# Designing a minibinder against photosystem reaction center subunit H

The target is photosystem reaction center subunit H, or possibly one domain of it: MPSIYAKGLTGKKVVATDGTEVGKLESVIADMRTGELINILIKPDISFDTSGLDMEGDFIRIPFVAVKAAKDVVTIDMNKLRYDTRDLASIEV

The starting design is a 94-residue minibinder: SEPYISDFIIAVLGLLKELKNKLKEKGIKPVESPLYRKAFRLFIKFLEKYEDAVKKAKEEGGEPPEISAEELSEEELEEFDEVEEEVEEYIEEN

Co-folded model of the target and the binder:
Amino acid sequence: MPSIYAKGLTGKKVVATDGTEVGKLESVIADMRTGELINILIKPDISFDTSGLDMEGDFIRIPFVAVKAAKDVVTIDMNKLRYDTRDLASIEV
Amino acid sequence: SEPYISDFIIAVLGLLKELKNKLKEKGIKPVESPLYRKAFRLFIKFLEKYEDAVKKAKEEGGEPPEISAEELSEEELEEFDEVEEEVEEYIEEN
């Protein structure tokens, strides 16, 4: 079953639960059949380290389960989202 | 500060997250909840309104600004108030 995208969220701030500013909300990806919110896409701030994160082009792809709250800002829990880059470097050797 | 359509979109997204968490606590799938489906339809309606307004702004030769909530109709604003109240009441009572 195809997922249907919903777009149109530009400029809303995204912060991590530890207070780190991540970037700006770009879009929300949803399944229109079930109403499931699947992912959000975030345009990272220039200074934000995206190492080990899933990327879609220039955007961070975050599973919606990681969204903790959306009120004035969108808050995400980053704790389980990064690959351990030490493991990736080991594989590449 | 003046409200933007994006402020309402984020508010509905937050309502969906809170409602989803509460439904999960009760073992209810979002698709099985009429209230969740109502809030989800409103979310999509506002997203479509926002996307249409942004597209129109770009066709007029500018970078799109934040889109004012004045683009929302009185009916759309009333629908938001209703959904917000229903979700808050559901969460408070369950």
């Amino acid at each position: 079953m195809p997922s249907i995208y919903a777009k149109g969220l530009t400029g809303k701030k995204v912060v991590a639960t530890d207070g780190t500013e991540v970037g700006k909300l770009e879009s929300v990806i949803a399944d229109m059949r079930t109403g499931e919110l699947i992912n959000i896409l975030i345009k990272p701030d220039i200074s934000f380290d995206t190492s080990g994160l899933d990327m879609e082009g220039d955007f961070i792809r975050i599973p919606f389960v990681a969204v903790k709250a959306a009120k004035d800002v969108v808050t995400i829990d980053m704790n389980k989202l990064r690959y351990d880059t030490r493991d990736l470097a080991s594989i590449e050797v | 500060s003046e409200p933007y359509i994006s402020d309402f979109i984020i508010a509905v997204l937050g309502l969906l997250k809170e409602l989803k968490n509460k439904l999960k606590e009760k073992g209810i799938k979002p698709v099985e909840s009429p209230l969740y489906r109502k809030a989800f339809r409103l979310f999509i309606k506002f997203l479509e309104k926002y996307e249409d307004a942004v597209k129109k702004a770009k066709e007029e030769g500018g970078e799109p600004p934040e889109i004012s909530a004045e683009e929302l109709s009185e009916e759309e604003l009333e629908e938001f108030d209703e959904v917000e109240e229903e979700v808050e009441e559901y969460i408070e009572e369950n």

The binder meets the site mainly with two helices. Its first helix lies across the target's Leu9, Lys12, Leu37, Phe64 and Ala70. Its second runs from the target's Met32 and Gly35, past Val28, to the stretch from Ala6 to Leu9. Nothing here is measured in a lab: the structures are predictions, and each outcome reflects how the model rates the interface.

## Around the target's Leu9 and Lys12

The first design puts glutamine in place of Phe43 and lysine in place of Leu47 on the binder, and it scores far below the start. Phe43 rests on the target's Val28, and Leu47 on its Ala6 and Leu9. With both made polar, the model cannot place the binder reliably. Lost hydrophobic contact is a likely cause, though the two substitutions cannot be judged separately.

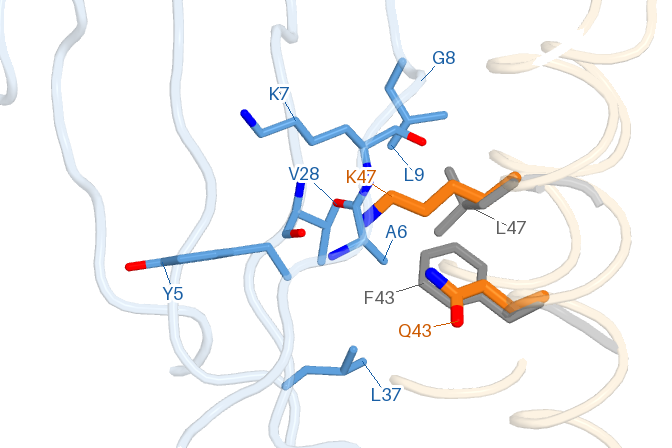
Gln43 and Lys47 are overlaid on the earlier pose near the target's Ala6, Leu9 and Val28, with old side chains gray, new ones orange and target residues blue. Each close-up shows one of several predicted models, with close polar atoms joined by dashes; some don't hold up in repeat predictions, and the text doesn't count them.

With phenylalanine in place of Ile10 and aspartate in place of Leu47, the design scores above the start. Ile10 touches the target's Lys12, Ala70 and Lys71, and the larger ring keeps these while reaching Leu9, Asp72, Val73 and Val74. Asp47 gives up the target's Leu9 but stays on Ala6 and hydrogen-bonds to the backbone of Lys7 and Gly8. Either the fuller packing or the new bonds could account for the gain. Both substitutions are carried forward in the best design so far.

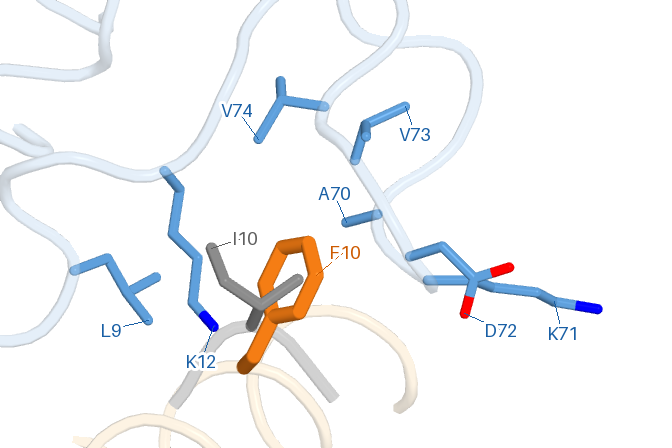
Phenylalanine in place of Ile10 is shown with the target's Leu9, Lys12 and Ala70 through Val74.

Valine in place of Ser6 scores below the best design so far. The serine only grazes the target's Gly8, Leu9 and Lys12, and valine grazes the first two. So small a shift does not explain the drop, although valine's branched side chain may sit poorly in this part of the helix.

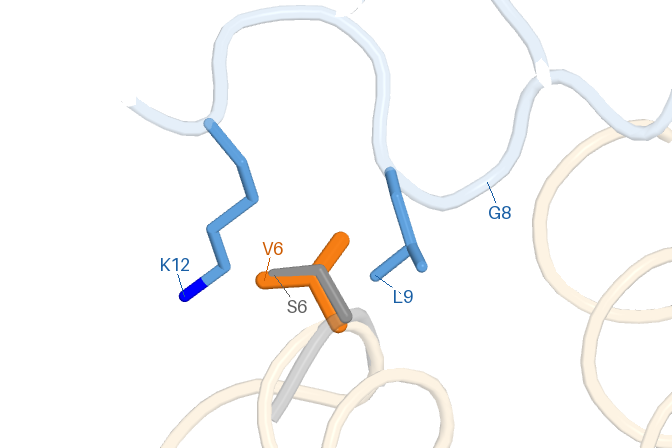
Valine in place of Ser6 is shown beside the target's Gly8, Leu9 and Lys12.

## The target's Gly35 loop and the surface beside Leu37

Leucine in place of Tyr36 leaves the score about where it is. The tyrosine lies against the target's Gly35 and hydrogen-bonds to its backbone, while leucine makes no lasting contact. The binder's Phe40 picks up the target's Glu36 and Leu37, which may compensate. The tyrosine stays, but its bond looks dispensable.

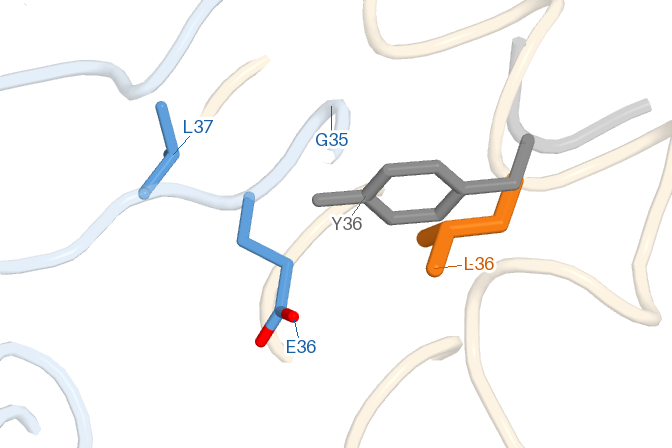
Leucine in place of Tyr36 is shown near the target's Gly35, Glu36 and Leu37.

A design with isoleucine in place of Leu13 scores level with the best so far. Leucine touches the target's Leu9, Leu37 and Phe64, and its isomer keeps the last two. Reshaping a hydrophobic side chain of this size seems to matter little, and the substitution is not kept.

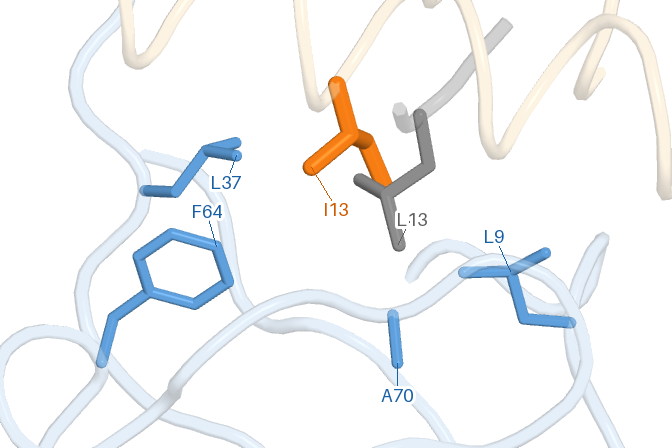
Isoleucine in place of Leu13 is shown among the target's Leu9, Leu37, Phe64 and Ala70.

Leucine in place of Phe40 sends the score far below the best design so far. The ring spans the target's Ala30, Met32 and Gly35, whereas leucine reaches only Gly35. Both side chains are hydrophobic, so the loss probably comes from leucine's shorter reach and lack of a flat face.

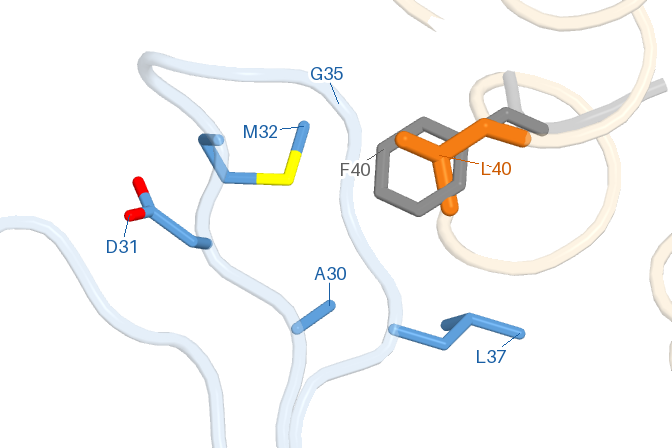
Leucine in place of Phe40 is shown with the target's Ala30, Met32, Gly35 and Leu37.

Phenylalanine in place of Leu13 scores above the best design so far. It keeps the target's Leu9, Leu37 and Phe64 and adds Val28, Ile40, Val67 and Ala70. The ring appears to fill a broad hydrophobic hollow that leucine and isoleucine only partly occupy. The binder's Phe40 and Phe43 also settle against the target's Leu37, while Tyr36 loses its backbone bond. This becomes the best design so far, carrying Phe10, Phe13 and Asp47.

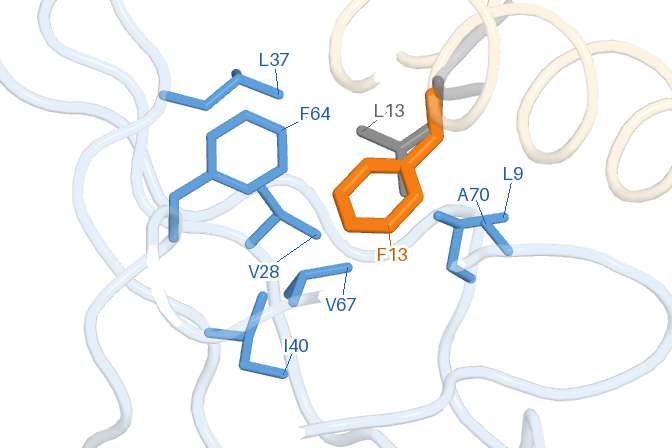
Phenylalanine in place of Leu13 is shown among the target's Leu9, Val28, Leu37, Ile40, Phe64, Val67 and Ala70.

With leucine in place of the binder's Ile9, the score is essentially unchanged. Either side chain covers the target's Gly8 and Leu9. The salt bridge from the binder's Asp7 to the target's Lys12 disappears at no evident cost. Ile9 is retained.

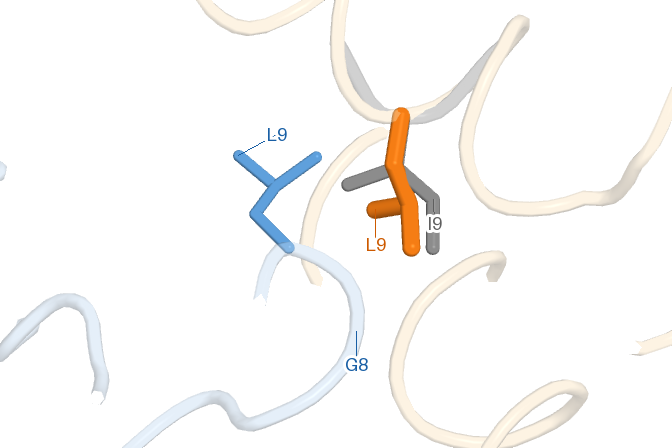
Leucine in place of the binder's Ile9 is shown against the target's Gly8 and Leu9.

## The rim, from the target's Val67 to its Thr34

Phenylalanine in place of Lys17, together with valine in place of Ile44, scores on a par with the best design so far. Lys17 lies on the target's Phe64 and Val67 and hydrogen-bonds to the backbone of Val65 and Val67. The ring trades those bonds for contact with Lys68, Ala69 and Ala70, while the binder's Phe13 loses the target's Leu37 and Ile40. Val44, like isoleucine, touches the target's Ile4 and Met32. Gains and losses may cancel, and neither substitution is kept.

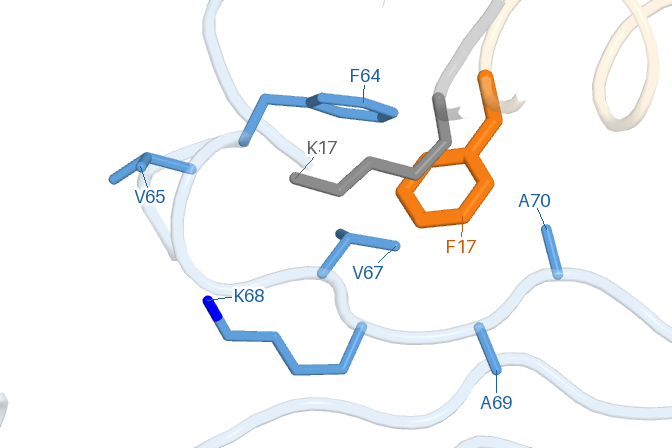
Phenylalanine in place of Lys17 is shown along the target's Phe64, Val65 and Val67 through Ala70.

Phenylalanine in place of Val31, in a binder loop, makes no real difference to the score. Valine just brushes the target's Thr34, and the ring extends over Arg33, Thr34 and Gly35. This polar edge probably offers little hydrophobic surface to bury, and the binder's Phe13 slips off the target's Ile40. Val31 stays.

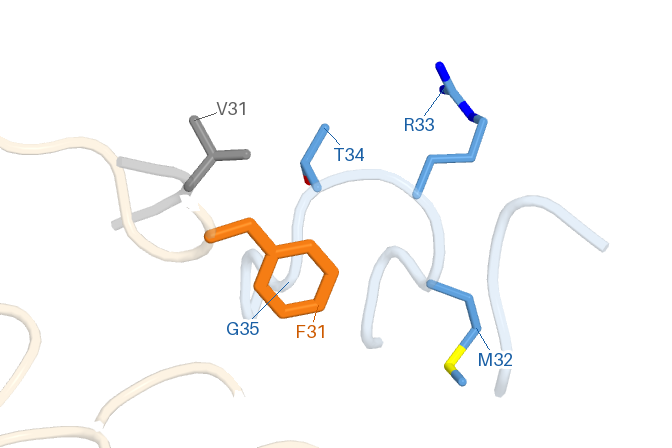
Phenylalanine in place of Val31 is shown beside the target's Met32, Arg33, Thr34 and Gly35.

## The hollows on either side of the target's Ala70

Glutamate in place of Phe13 scores far below the best design so far. Of all the target residues around the ring, glutamate touches only Phe64. It probably leaves the hollow underfilled, and it brings a charge among hydrophobic side chains that cannot pair with it.

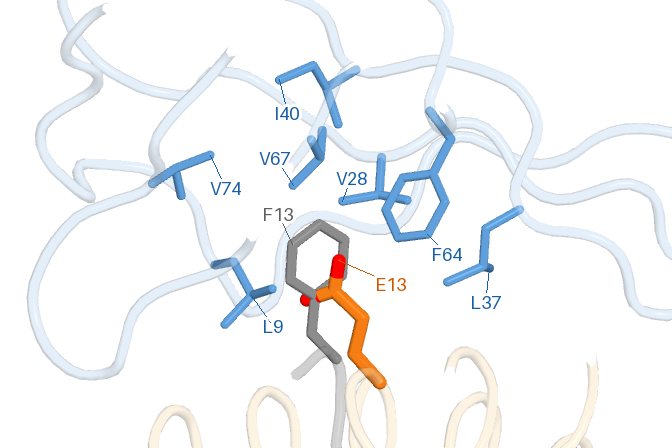
Glutamate in place of Phe13 is shown among the target's Leu9, Val28, Leu37, Ile40, Phe64 and Val67.

Given tryptophan in place of Phe10, the design falls far below the best so far. Tryptophan keeps the target's Leu9, Ala70, Lys71, Val73 and Val74 and adds a hydrogen bond to the Lys71 backbone. It loses Lys12 and Asp72, however, and the binder's Asp7 no longer pairs with Lys12. That salt bridge has already been lost once without penalty, so a likelier cause is that the double ring fits this space badly.

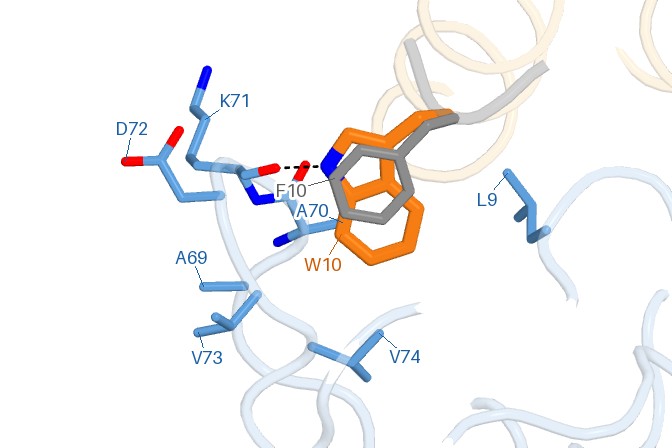
Tryptophan in place of Phe10 is shown with the target's Leu9 and Ala69 through Val74.

## The binder's third helix and the interface margins

Lysine in place of Glu84 scores much the same as the best design so far. Neither side chain makes lasting contact with the target from this spot on the binder's third helix. A salt bridge between the binder's Lys20 and the target's Glu36 drops out, apparently harmlessly. The substitution is set aside.

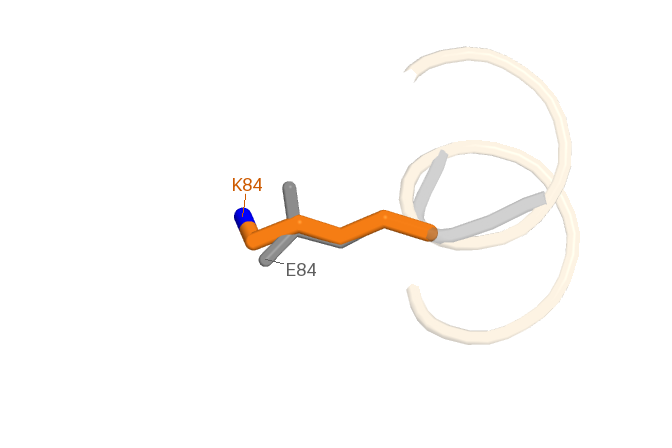
Lysine in place of Glu84 is shown with no target residue near enough to draw.

The design with glutamine in place of Ser6 and tryptophan in place of Tyr50 roughly ties the best so far. Where serine only skims the surface, Gln6 lies on the target's Gly8 and hydrogen-bonds to its backbone. Trp50 covers the target's Lys7 and Gly8, as tyrosine does. The binder's Asp7 and Lys20 lose their salt bridges and Glu51 its bond to the target's Lys7 backbone, which may offset any gain. Neither substitution is carried forward.

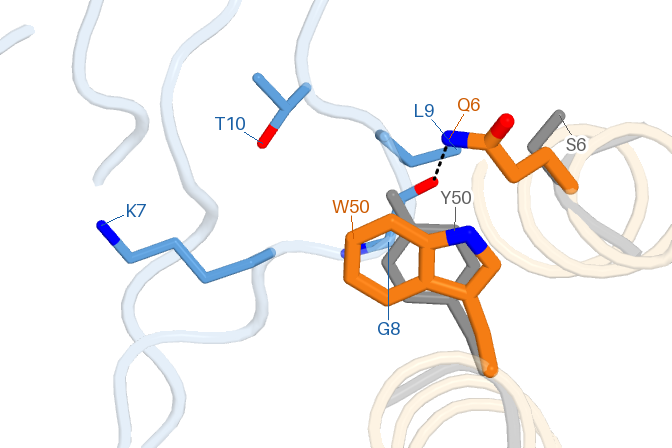
Glutamine in place of Ser6 and tryptophan in place of Tyr50 are shown along the target's Lys7 through Thr10.

Methionine in place of Leu16 and tyrosine in place of Pro30 together leave the score about even. Met16 takes over leucine's contact with the target's Leu37. Tyr30 keeps proline's contact with the target's Glu36 and adds a hydrogen bond to the Leu37 backbone. Meanwhile the binder's Phe13 loses the target's Leu37 and Ile40, so contact at the margin may come at the center's expense. Leu16 and Pro30 remain.

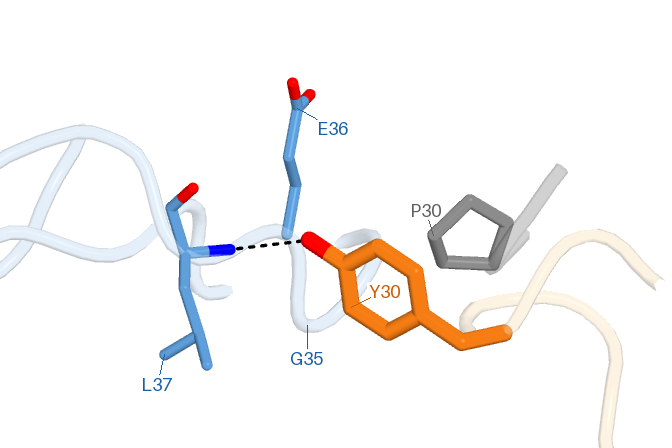
Tyrosine in place of Pro30 is shown near the target's Gly35, Glu36 and Leu37.

## Across the site, from the target's Lys7 to its Met32

Leucine in place of both Phe13 and Asp47, restoring the starting residues, scores below the best design so far. Leu13 holds the target's Leu9, Val28 and Phe64 but misses Leu37, Ile40, Val67 and Ala70. Leu47 still touches the target's Ala6, yet its side chain cannot bond to the backbone of Lys7 and Gly8. The result fits the earlier gain from Phe13, but it does not show how much position 47 contributes.

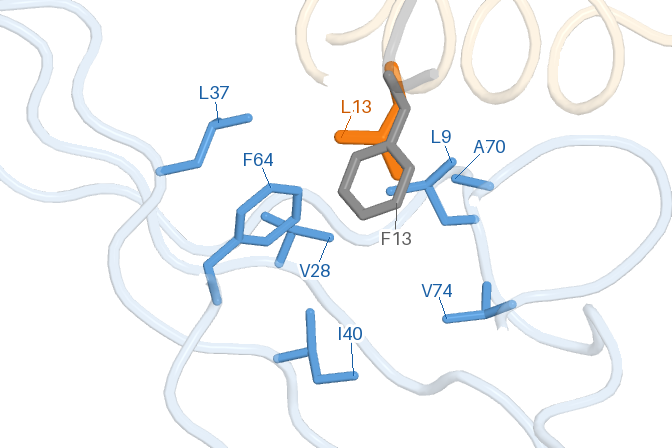
Leucine in place of Phe13 is shown among the target's Leu9, Val28, Leu37, Ile40, Phe64 and Ala70.

On its own, valine in place of Asp47 scores below the best design so far. Valine keeps the target's Ala6 but loses the bonds to Lys7 and Gly8. The binder's Phe43 also leaves the target's Val28 and Leu37, and its Ile44 leaves the target's Ile4. This suggests that aspartate's carboxylate, which can accept bonds from backbone amides, helps seat the second helix.

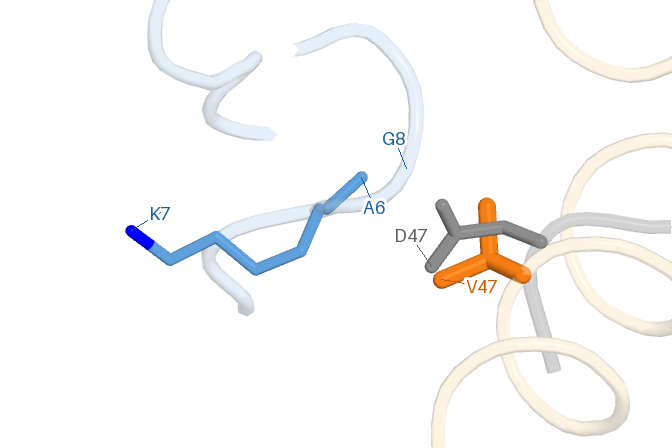
Valine in place of Asp47 is shown beside the target's Ala6, Lys7 and Gly8.

Tryptophan in place of Phe40 puts the design below the best so far. It retains the target's Met32, Gly35, Glu36 and Leu37 but loses Ala30. Leucine also misses Ala30 and suffers a larger drop, so this surface seems to favor a ring, especially one of phenylalanine's size.

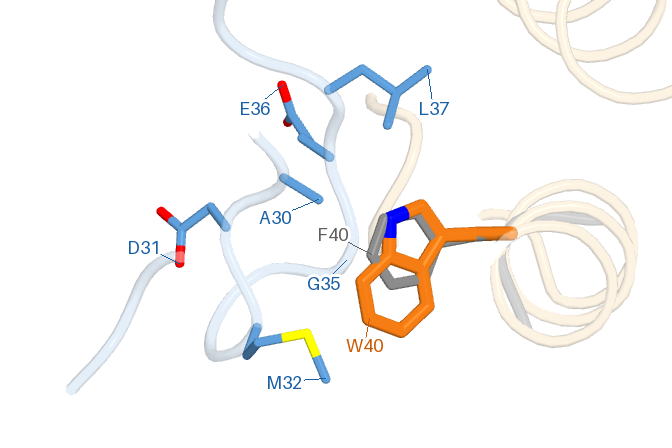
Tryptophan in place of Phe40 is shown with the target's Ala30, Met32 and Gly35 through Leu37.

## The final design and what the target wants

The best design overall has phenylalanine in place of Ile10 and Leu13, and aspartate in place of Leu47. It scores far above the start, and the model is confident in its interface.

Its sequence is: SEPYISDFIFAVFGLLKELKNKLKEKGIKPVESPLYRKAFRLFIKFDEKYEDAVKKAKEEGGEPPEISAEELSEEELEEFDEVEEEVEEYIEEN

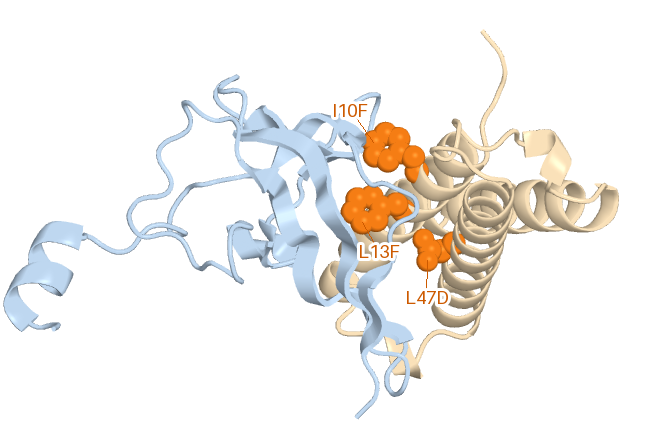
The whole final complex is shown with the target pale blue, the binder pale orange and the side chains that differ from the start as orange spheres.

The predictions favor an interface carried by three binder phenylalanines. Phe13 fills the hollow lined by the target's Leu9, Val28, Leu37, Ile40, Phe64 and Val67. Phe10 sits between the target's Lys12 and its Ala70 to Val74 stretch, and Phe40 covers its Ala30, Met32 and Gly35. They also favor aspartate at binder position 47, facing the backbone of the target's Lys7 and Gly8. The binder's Phe43 is worth keeping on the target's Val28, though it is never changed alone.

The predictions argue against glutamate or a smaller hydrophobic side chain at binder position 13, tryptophan at 10 or 40, leucine at 40, and valine at 6 or 47. The substitutions tried at positions 9, 16, 17, 30, 31, 36, 44, 50 and 84, several only in pairs, have little net effect, and salt bridges at the edge come and go. Predicted binding improves with rings that fit the target's hydrophobic surfaces and a polar partner for its exposed backbone, while extra contact around the rim adds little.